Side-chain swaps in a nanobody against a PepSY domain-containing protein

The target is a PepSY domain-containing protein from Chryseobacterium.

Target sequence: MITKEQALEIVKQYLQDRKREYISIDEKDEIYYQEQKMINYGKYEDKIRNIFVVTYYLEGYQEPIPQFVIVDAETGEVHCTYTKHGYAEEWEDDDEL

Starting nanobody, numbered sequentially along the chain: QVQLVESGGGMVQPGGSLRLSCAASGFTFSSYLMSWVRRAPGKGPEWVSDIEADNGEKWYADSVKGRFTISRDNAKNTLYLQMNSLKPEDTALYYCARIVLTPEEVDEHWGQGTQVTVSS

The two are predicted to dock like this:
Amino acid sequence: MITKEQALEIVKQYLQDRKREYISIDEKDEIYYQEQKMINYGKYEDKIRNIFVVTYYLEGYQEPIPQFVIVDAETGEVHCTYTKHGYAEEWEDDDEL
Amino acid sequence: QVQLVESGGGMVQPGGSLRLSCAASGFTFSSYLMSWVRRAPGKGPEWVSDIEADNGEKWYADSVKGRFTISRDNAKNTLYLQMNSLKPEDTALYYCARIVLTPEEVDEHWGQGTQVTVSS
Repeated sequence: MITKEQALEIVKQYLQDRKREYISIDEKDEIYYQEQKMINYGKYEDKIRNIFVVTYYLEGYQEPIPQFVIVDAETGEVHCTYTKHGYAEEWEDDDEL
Repeated sequence: QVQLVESGGGMVQPGGSLRLSCAASGFTFSSYLMSWVRRAPGKGPEWVSDIEADNGEKWYADSVKGRFTISRDNAKNTLYLQMNSLKPEDTALYYCARIVLTPEEVDEHWGQGTQVTVSS
């Protein structure tokens, strides 16, 4: 199992690789481990995995907008990023590279 | 325990309409934001619409704005999606979902989906 520190560094690299800007990212004390979660996106779709949730924030109108990066706790692979209204990965072709 | 069962899908011509229903059980339906998510053939999941528990505020993907209407009946534990002016690109498996997103908890429950096919 990876550590919370490793999960944070994985997500920072993941965001940098995709040129996703953010105003803040939660540190290890605010990174949460969750067990036995069904994965609904990507390689592990329909599999149950243990995960870390690493949250970063975009500037919002009245308050920061959270984005939830799902990291596999065993492999360190990023499964997806949940946004309030979908997955950040479904927009990558339009606004990344 | 949490159960979400979608219905109302089918085949329809472009420009047609369908109304999807989702029967919820095993949780306090009126307390949760509910969502519709769709999966087109060969593609990942695409969020369609949300409806809030508290104020009934509604949110739509740009691709369905003005054509789709989400609603809920808390007395019947039922979520609805009225789909009008359907297009071939709306062809997908449509899922009812209860999605909780906080830094402390990501908790998703999806139904099995109902197929919507829009073709001539």

All structures and outcomes here are computed, not measured by experiment.

Step 1 swaps Glu104 to Phe in the binder's CDR3 loop, and computed binding goes down. Both residues rest against target Tyr32 and hydrogen-bond through their backbone to target Gln34. These contacts do not explain the loss, though the site may prefer a polar side chain. The starting design remains the running best.

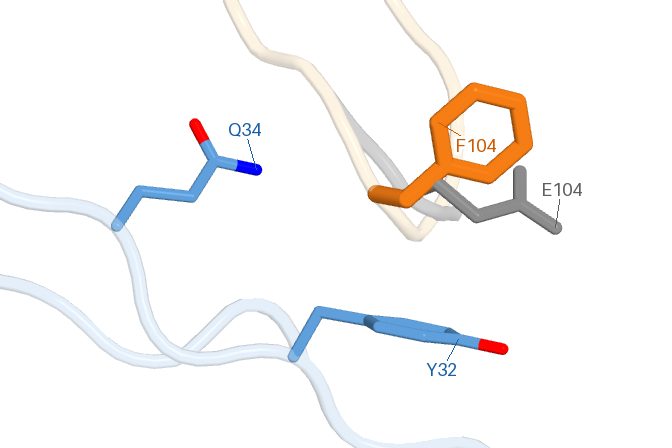
Glu104 to Phe beside target Tyr32 and Gln34, with the old side chain gray, the new one orange and target residues blue. In every panel, a dashed line is a polar contact in that particular model; the text goes by what most predictions agree on, which may be fewer bonds.

Step 2 swaps Glu108 to Asp in CDR3, and predicted affinity is about the same. The shorter acid keeps the hydrogen bonds to target Asn40 and Tyr82 and adds a salt bridge to target Lys37. Backbone hydrogen bonds from binder Glu104 to target Gln34 and from binder Val106 to target Lys37 disappear, perhaps offsetting that gain. The swap is not kept.

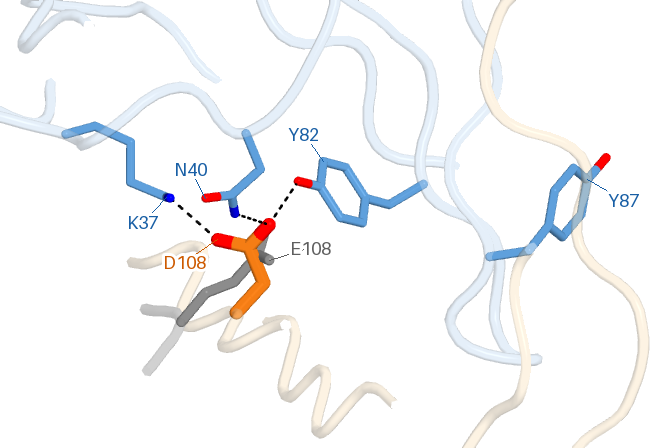
Glu108 to Asp, with target Lys37, Asn40, Tyr82 and Tyr87.

Step 3 combines Asp50 to Leu and Trp59 to Ala in CDR2 with Glu108 to Asp, and the design is predicted to bind more tightly. Position 50 trades a hydrogen bond to target His85 for packing against target Lys84, whose long hydrocarbon stem can suit leucine. Ala59 gives up most of tryptophan's contact with His85. Asp108 hydrogen-bonds to target Asn40 and Tyr87. Since Asp108 alone changes little, the CDR2 swaps probably contribute, but their shares are unknown. All three enter the running best.

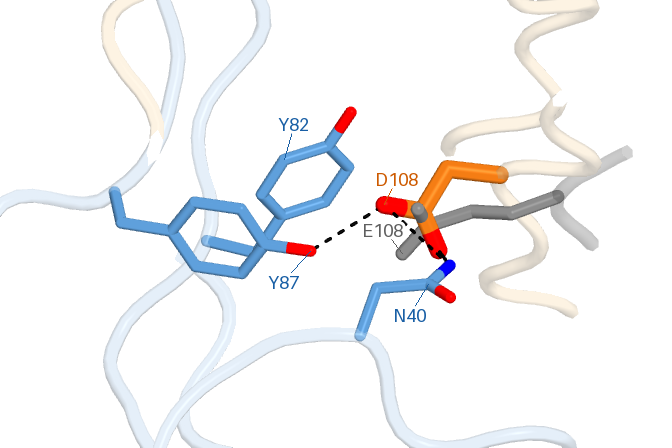
Glu108 to Asp, with target Asn40, Tyr82 and Tyr87.

Step 4 swaps Ala59 to His in CDR2, along with Thr102 to Phe and Val106 to Ser in CDR3. Predicted affinity is far lower. In the running best, Val106 sits against a hydrophobic patch formed by target Val53, Phe68 and Ile70, while the other two residues only graze the target. Small, polar serine would probably cover that patch poorly, but the variant cannot be placed reliably, so its contacts are unknown. The swaps are dropped.

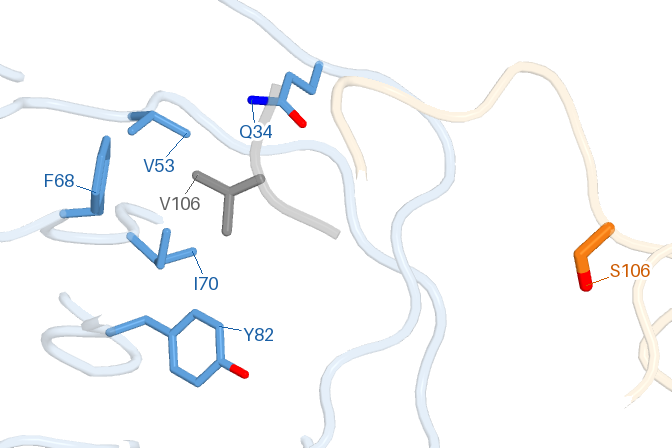
Val106 to Ser overlaid on the earlier design's pose, with target Gln34, Val53, Phe68, Ile70 and Tyr82.

In step 5, CDR3 takes Pro103 to Met, Val106 to Thr and Asp107 to Asn, and the design is predicted to bind much worse. Pro103 normally lies against target Tyr32 and Phe68, and Asp107 forms a salt bridge with target Lys37. The swaps remove a rigid ring and a charge and bring a hydroxyl to the hydrophobic patch. Any of these could matter, and no dependable model of the complex emerges. The running best stands.

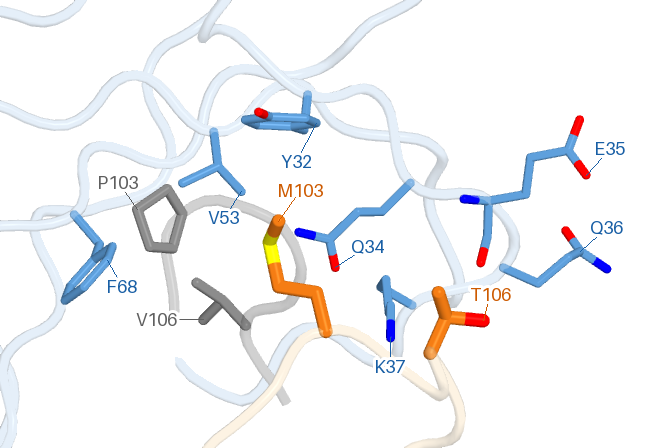
Val106 to Thr and Pro103 to Met overlaid on the earlier pose, near target Tyr32, Gln34, Val53 and Phe68.

Step 6 swaps Glu104 to Arg, and computed binding hardly moves. Arginine still leans on target Tyr32 and adds a hydrogen bond to it. Such tolerance of a charge reversal suggests that the sign of the charge matters little here. Glu104 stays for now.

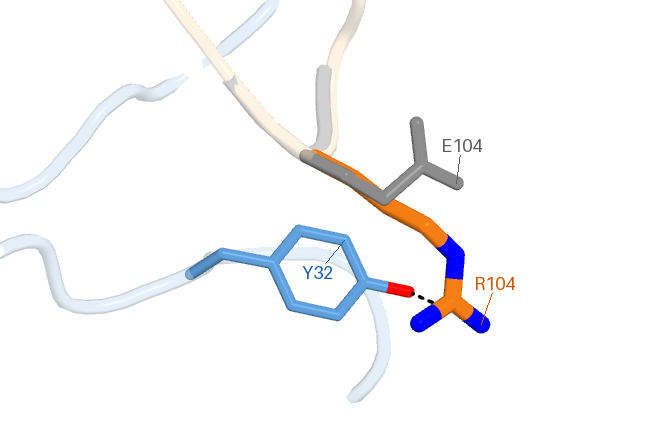
Glu104 to Arg, with target Tyr32.

Step 7, Glu105 to Gln in CDR3, is predicted to boost binding. Glutamate only brushes target Gln34 and Lys37, and glutamine only brushes Gln34, so direct contacts explain little. Nearby, binder Val106 gains packing against target Tyr82, and the salt bridge to Lys37 passes from binder Asp107 to Asp108. Removing a charge from this acidic loop may let it settle differently. Gln105 is carried forward.

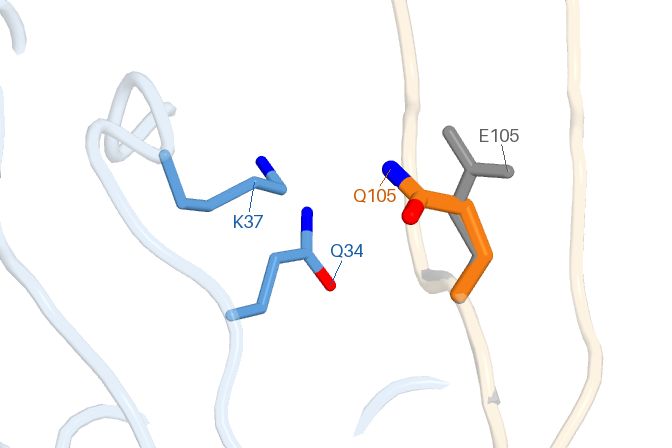
Glu105 to Gln, with target Gln34 and Lys37.

Step 8 swaps Lys58 to Ile and Ala59 to Trp in CDR2, together with Glu104 to Arg. Computed binding goes up sharply. Where alanine scarcely reaches target His85, the restored tryptophan hydrogen-bonds to it and packs against both His85 and target Trp91. Binder Leu50 also shifts from target Lys84 to His85. Position 58 has no lasting target contact in either form, and position 104 stays against target Tyr32. The broad indole ring is a plausible source of the gain, although no variant isolates it. All three swaps join the running best.

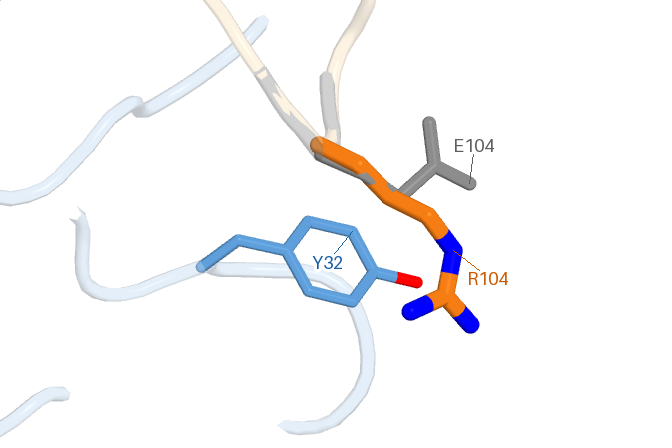
Glu104 to Arg, shown beside target Tyr32.

Step 9 swaps Pro103 to Leu, Asp107 to Trp and Asp108 to Ile, and the design is predicted to bind far more weakly. In the running best, Asp107 is marginal, but Asp108 pairs with target Lys37 and hydrogen-bonds to target Asn40, Tyr82 and Tyr87. An isoleucine side chain cannot make such bonds, and losing proline may loosen the loop. These remain inferences, since the variant's position on the target is uncertain. None of the swaps is kept.

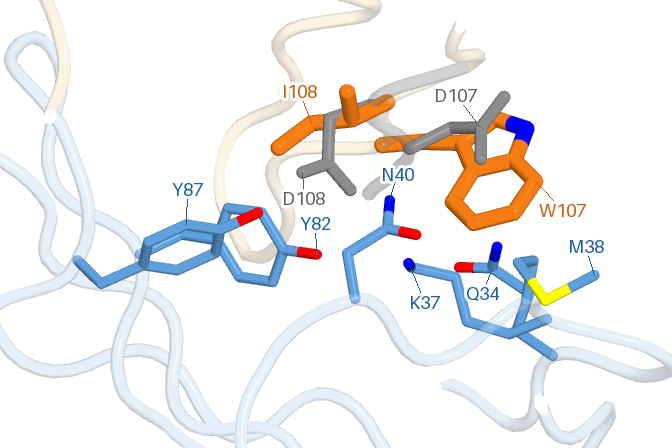
Asp108 to Ile and Asp107 to Trp overlaid on the earlier pose, near target Lys37, Asn40, Tyr82 and Tyr87.

Step 10 brings Trp59 to Asn, Thr102 to Met and Val106 to Gln, which together are predicted to diminish binding greatly. Thr102 only skims the target, whereas Trp59 and Val106 supply nonpolar surface that polar amides would probably replace poorly. There is no trustworthy bound structure to test this reading against, and the running best is unchanged.

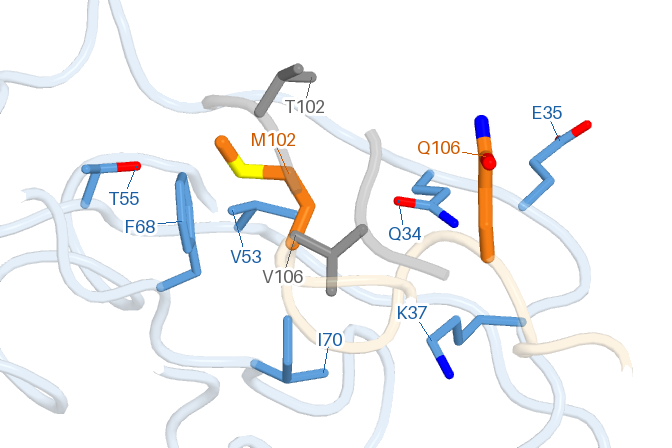
Val106 to Gln and Thr102 to Met overlaid on the earlier pose, near target Gln34, Val53, Phe68 and Ile70.

Step 11 swaps Trp59 to Gln, Val106 to Tyr and Asp108 to Ile, and predicted affinity is much lower. Gln59 holds on to target His85 but loses target Trp91. Tyr106 keeps target Ile70 but leaves Val53, Phe68 and Tyr82, reaching instead to target Lys37, Met38, Asn40 and Ile51, as if too large for valine's site. Ile108 merely rests on Asn40, with the salt bridge and hydrogen bonds gone. Each loss may contribute, and the set is discarded.

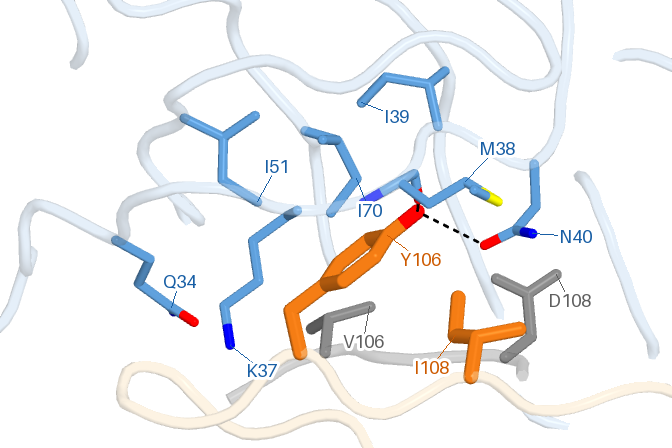
Val106 to Tyr and Asp108 to Ile, near target Lys37, Met38, Asn40, Ile51 and Ile70.

Step 12 swaps Asp108 to Glu, leaving computed binding about level. The longer acid loses the salt bridge to target Lys37 but preserves the hydrogen bonds to target Asn40, Tyr82 and Tyr87, while binder Arg39 gains a salt bridge to target Asp46. As in step 2, either acid seems to serve. The running best retains Asp108.

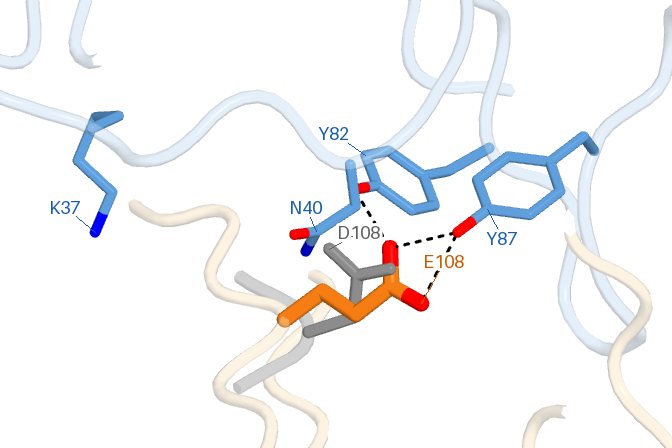
Asp108 to Glu, with target Lys37, Asn40, Tyr82 and Tyr87.

In step 13, the swaps are Gln105 to Leu, Val106 to Met and Asp107 to Gln, and computed binding goes down steeply. Of the residues replaced, only Val106 is closely engaged with the target. Methionine is also hydrophobic, so its greater length may be the difficulty. However, the variant has no reliably modelled placement, and step 7 shows that peripheral residues can matter too. The swaps are set aside.

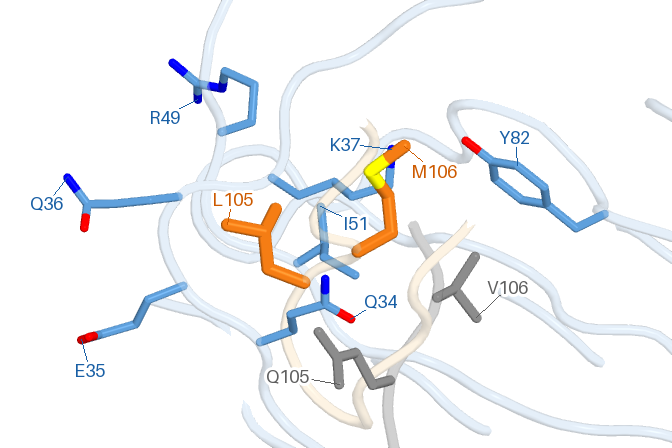
Val106 to Met and Gln105 to Leu overlaid on the earlier pose, near target Gln34, Lys37, Ile51 and Tyr82.

Step 14 restores starting residues with Leu50 to Asp, Ile58 to Lys and Gln105 to Glu. The design is predicted to bind far worse. Asp50 hydrogen-bonds to target His85 in place of leucine's packing, while binder Trp59 loses its own hydrogen bond to that histidine. The binder's framework Trp47 also loses contact with target Tyr82 and Tyr87. Positions 58 and 105 still have little or no contact. The result agrees with steps 3, 7 and 8 without singling out one swap, and the uncharged residues stay.

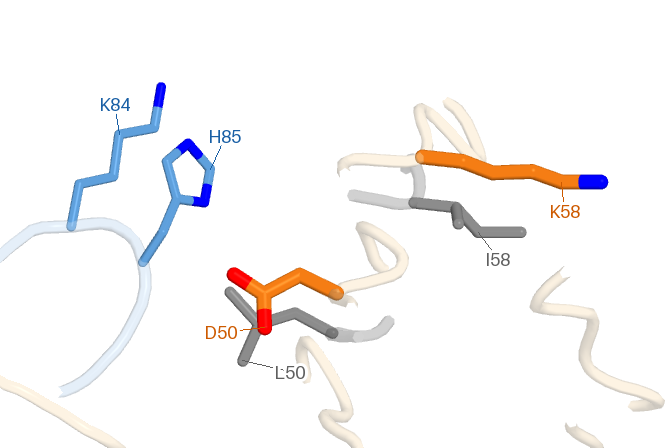
Leu50 to Asp and Ile58 to Lys, with target Lys84 and His85.

Step 15 swaps Leu101 to Glu, Pro103 to Phe and Arg104 to Trp in CDR3, and predicted affinity is far lower. Leu101 normally nestles among target Phe68, Tyr82 and Lys84, where partly burying a carboxylate could be costly. The large rings might also crowd the loop near target Tyr32. The modelled complex is too uncertain to show which matters, and nothing is carried forward.

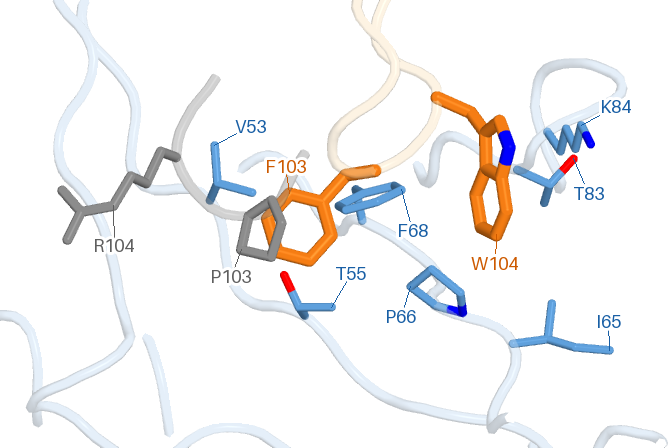
Pro103 to Phe and Arg104 to Trp overlaid on the earlier pose, near target Val53, Thr55, Pro66 and Phe68.

Step 16, Leu101 to Tyr alone, is predicted to diminish binding greatly. Tyrosine keeps leucine's packing partners, adds target Thr83 and hydrogen-bonds to the backbone of target Pro66 and Lys84, while binder Asp108 loses its packing against target Asn40. The contacts do not account for so large a drop. The bigger ring may strain the fit, and extra contacts need not mean better predicted binding. Leu101 stays.

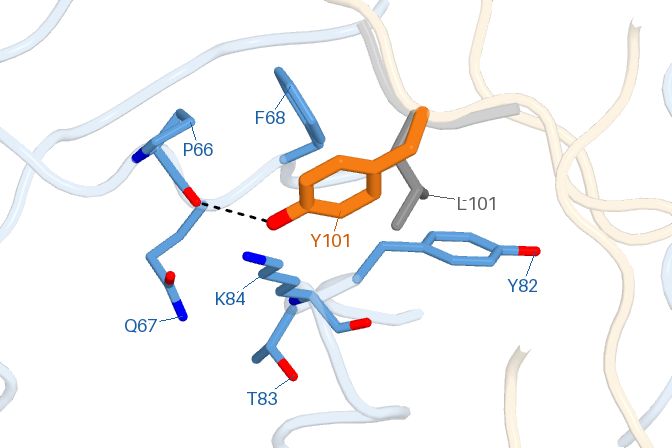
Leu101 to Tyr, near target Pro66, Phe68, Tyr82, Thr83 and Lys84.

Step 17 swaps Arg104 to Gln, and predicted affinity is essentially unchanged. Glutamine lies against target Tyr32 as arginine does, which fits a site that accepts long polar side chains regardless of charge. Arg104 is retained.

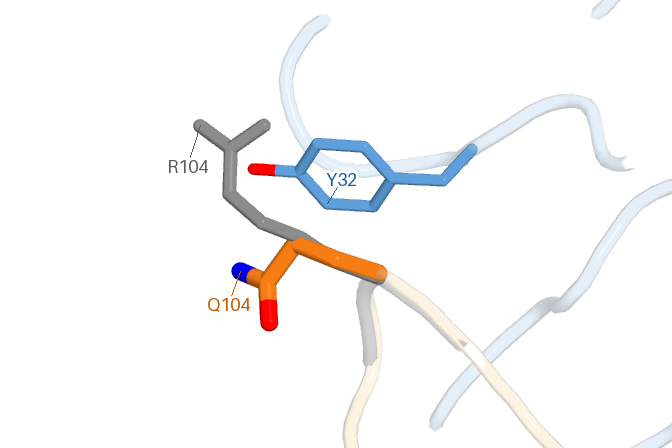
Arg104 to Gln, with target Tyr32.

The best design overall comes from step 8 and is predicted to bind far more tightly than the start. It carries Asp50 to Leu, Lys58 to Ile, Glu104 to Arg, Glu105 to Gln and Glu108 to Asp, with the original Trp59 back in place.

Final sequence: QVQLVESGGGMVQPGGSLRLSCAASGFTFSSYLMSWVRRAPGKGPEWVSLIEADNGEIWYADSVKGRFTISRDNAKNTLYLQMNSLKPEDTALYYCARIVLTPRQVDDHWGQGTQVTVSS

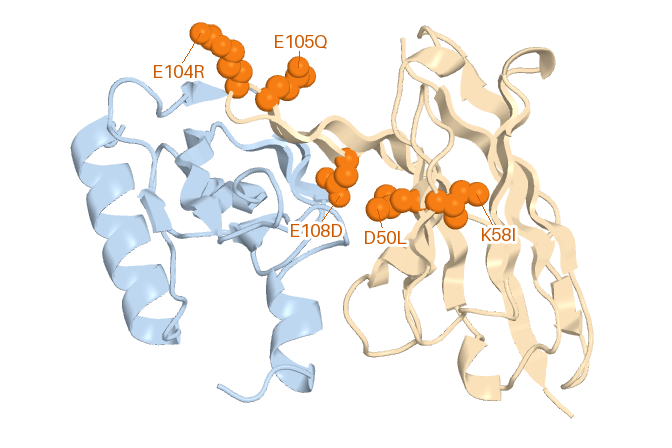
The whole final complex, with the target pale blue, the binder pale orange and side chains that differ from the start as orange spheres.

For this target, the predictions favor compact nonpolar residues in the binder's CDR3: Leu101 against target Phe68, Tyr82 and Lys84, Pro103 against target Tyr32 and Phe68, and Val106 on the hydrophobic patch around target Val53 and Ile70. Of these, only position 101 is tested alone, but every combination that replaces Pro103 or Val106 is predicted to bind much worse. Binder position 108 suits either Asp or Glu, hydrogen-bonding to target Asn40, Tyr82 and Tyr87. Neutral Gln is favored over Glu at 105, while 104 accepts Glu, Arg or Gln.

In CDR2, the predictions favor Leu50 and Trp59 around target His85, accompanied by Ile58, although their separate contributions are unresolved. The binder's unchanged framework completes the interface, with Arg39 paired to target Glu45, Pro45 on target Tyr41 and Tyr87, Trp47 along the target's His85 loop, and Trp110 on target Asn40.

The predictions argue against Tyr at binder position 101 and Phe at 104. On the less direct evidence of combined swaps, they also disfavor polar or larger residues at 106, replacing Pro103, removing the acid at 108, and returning the starting charges to 50, 58 and 105 together.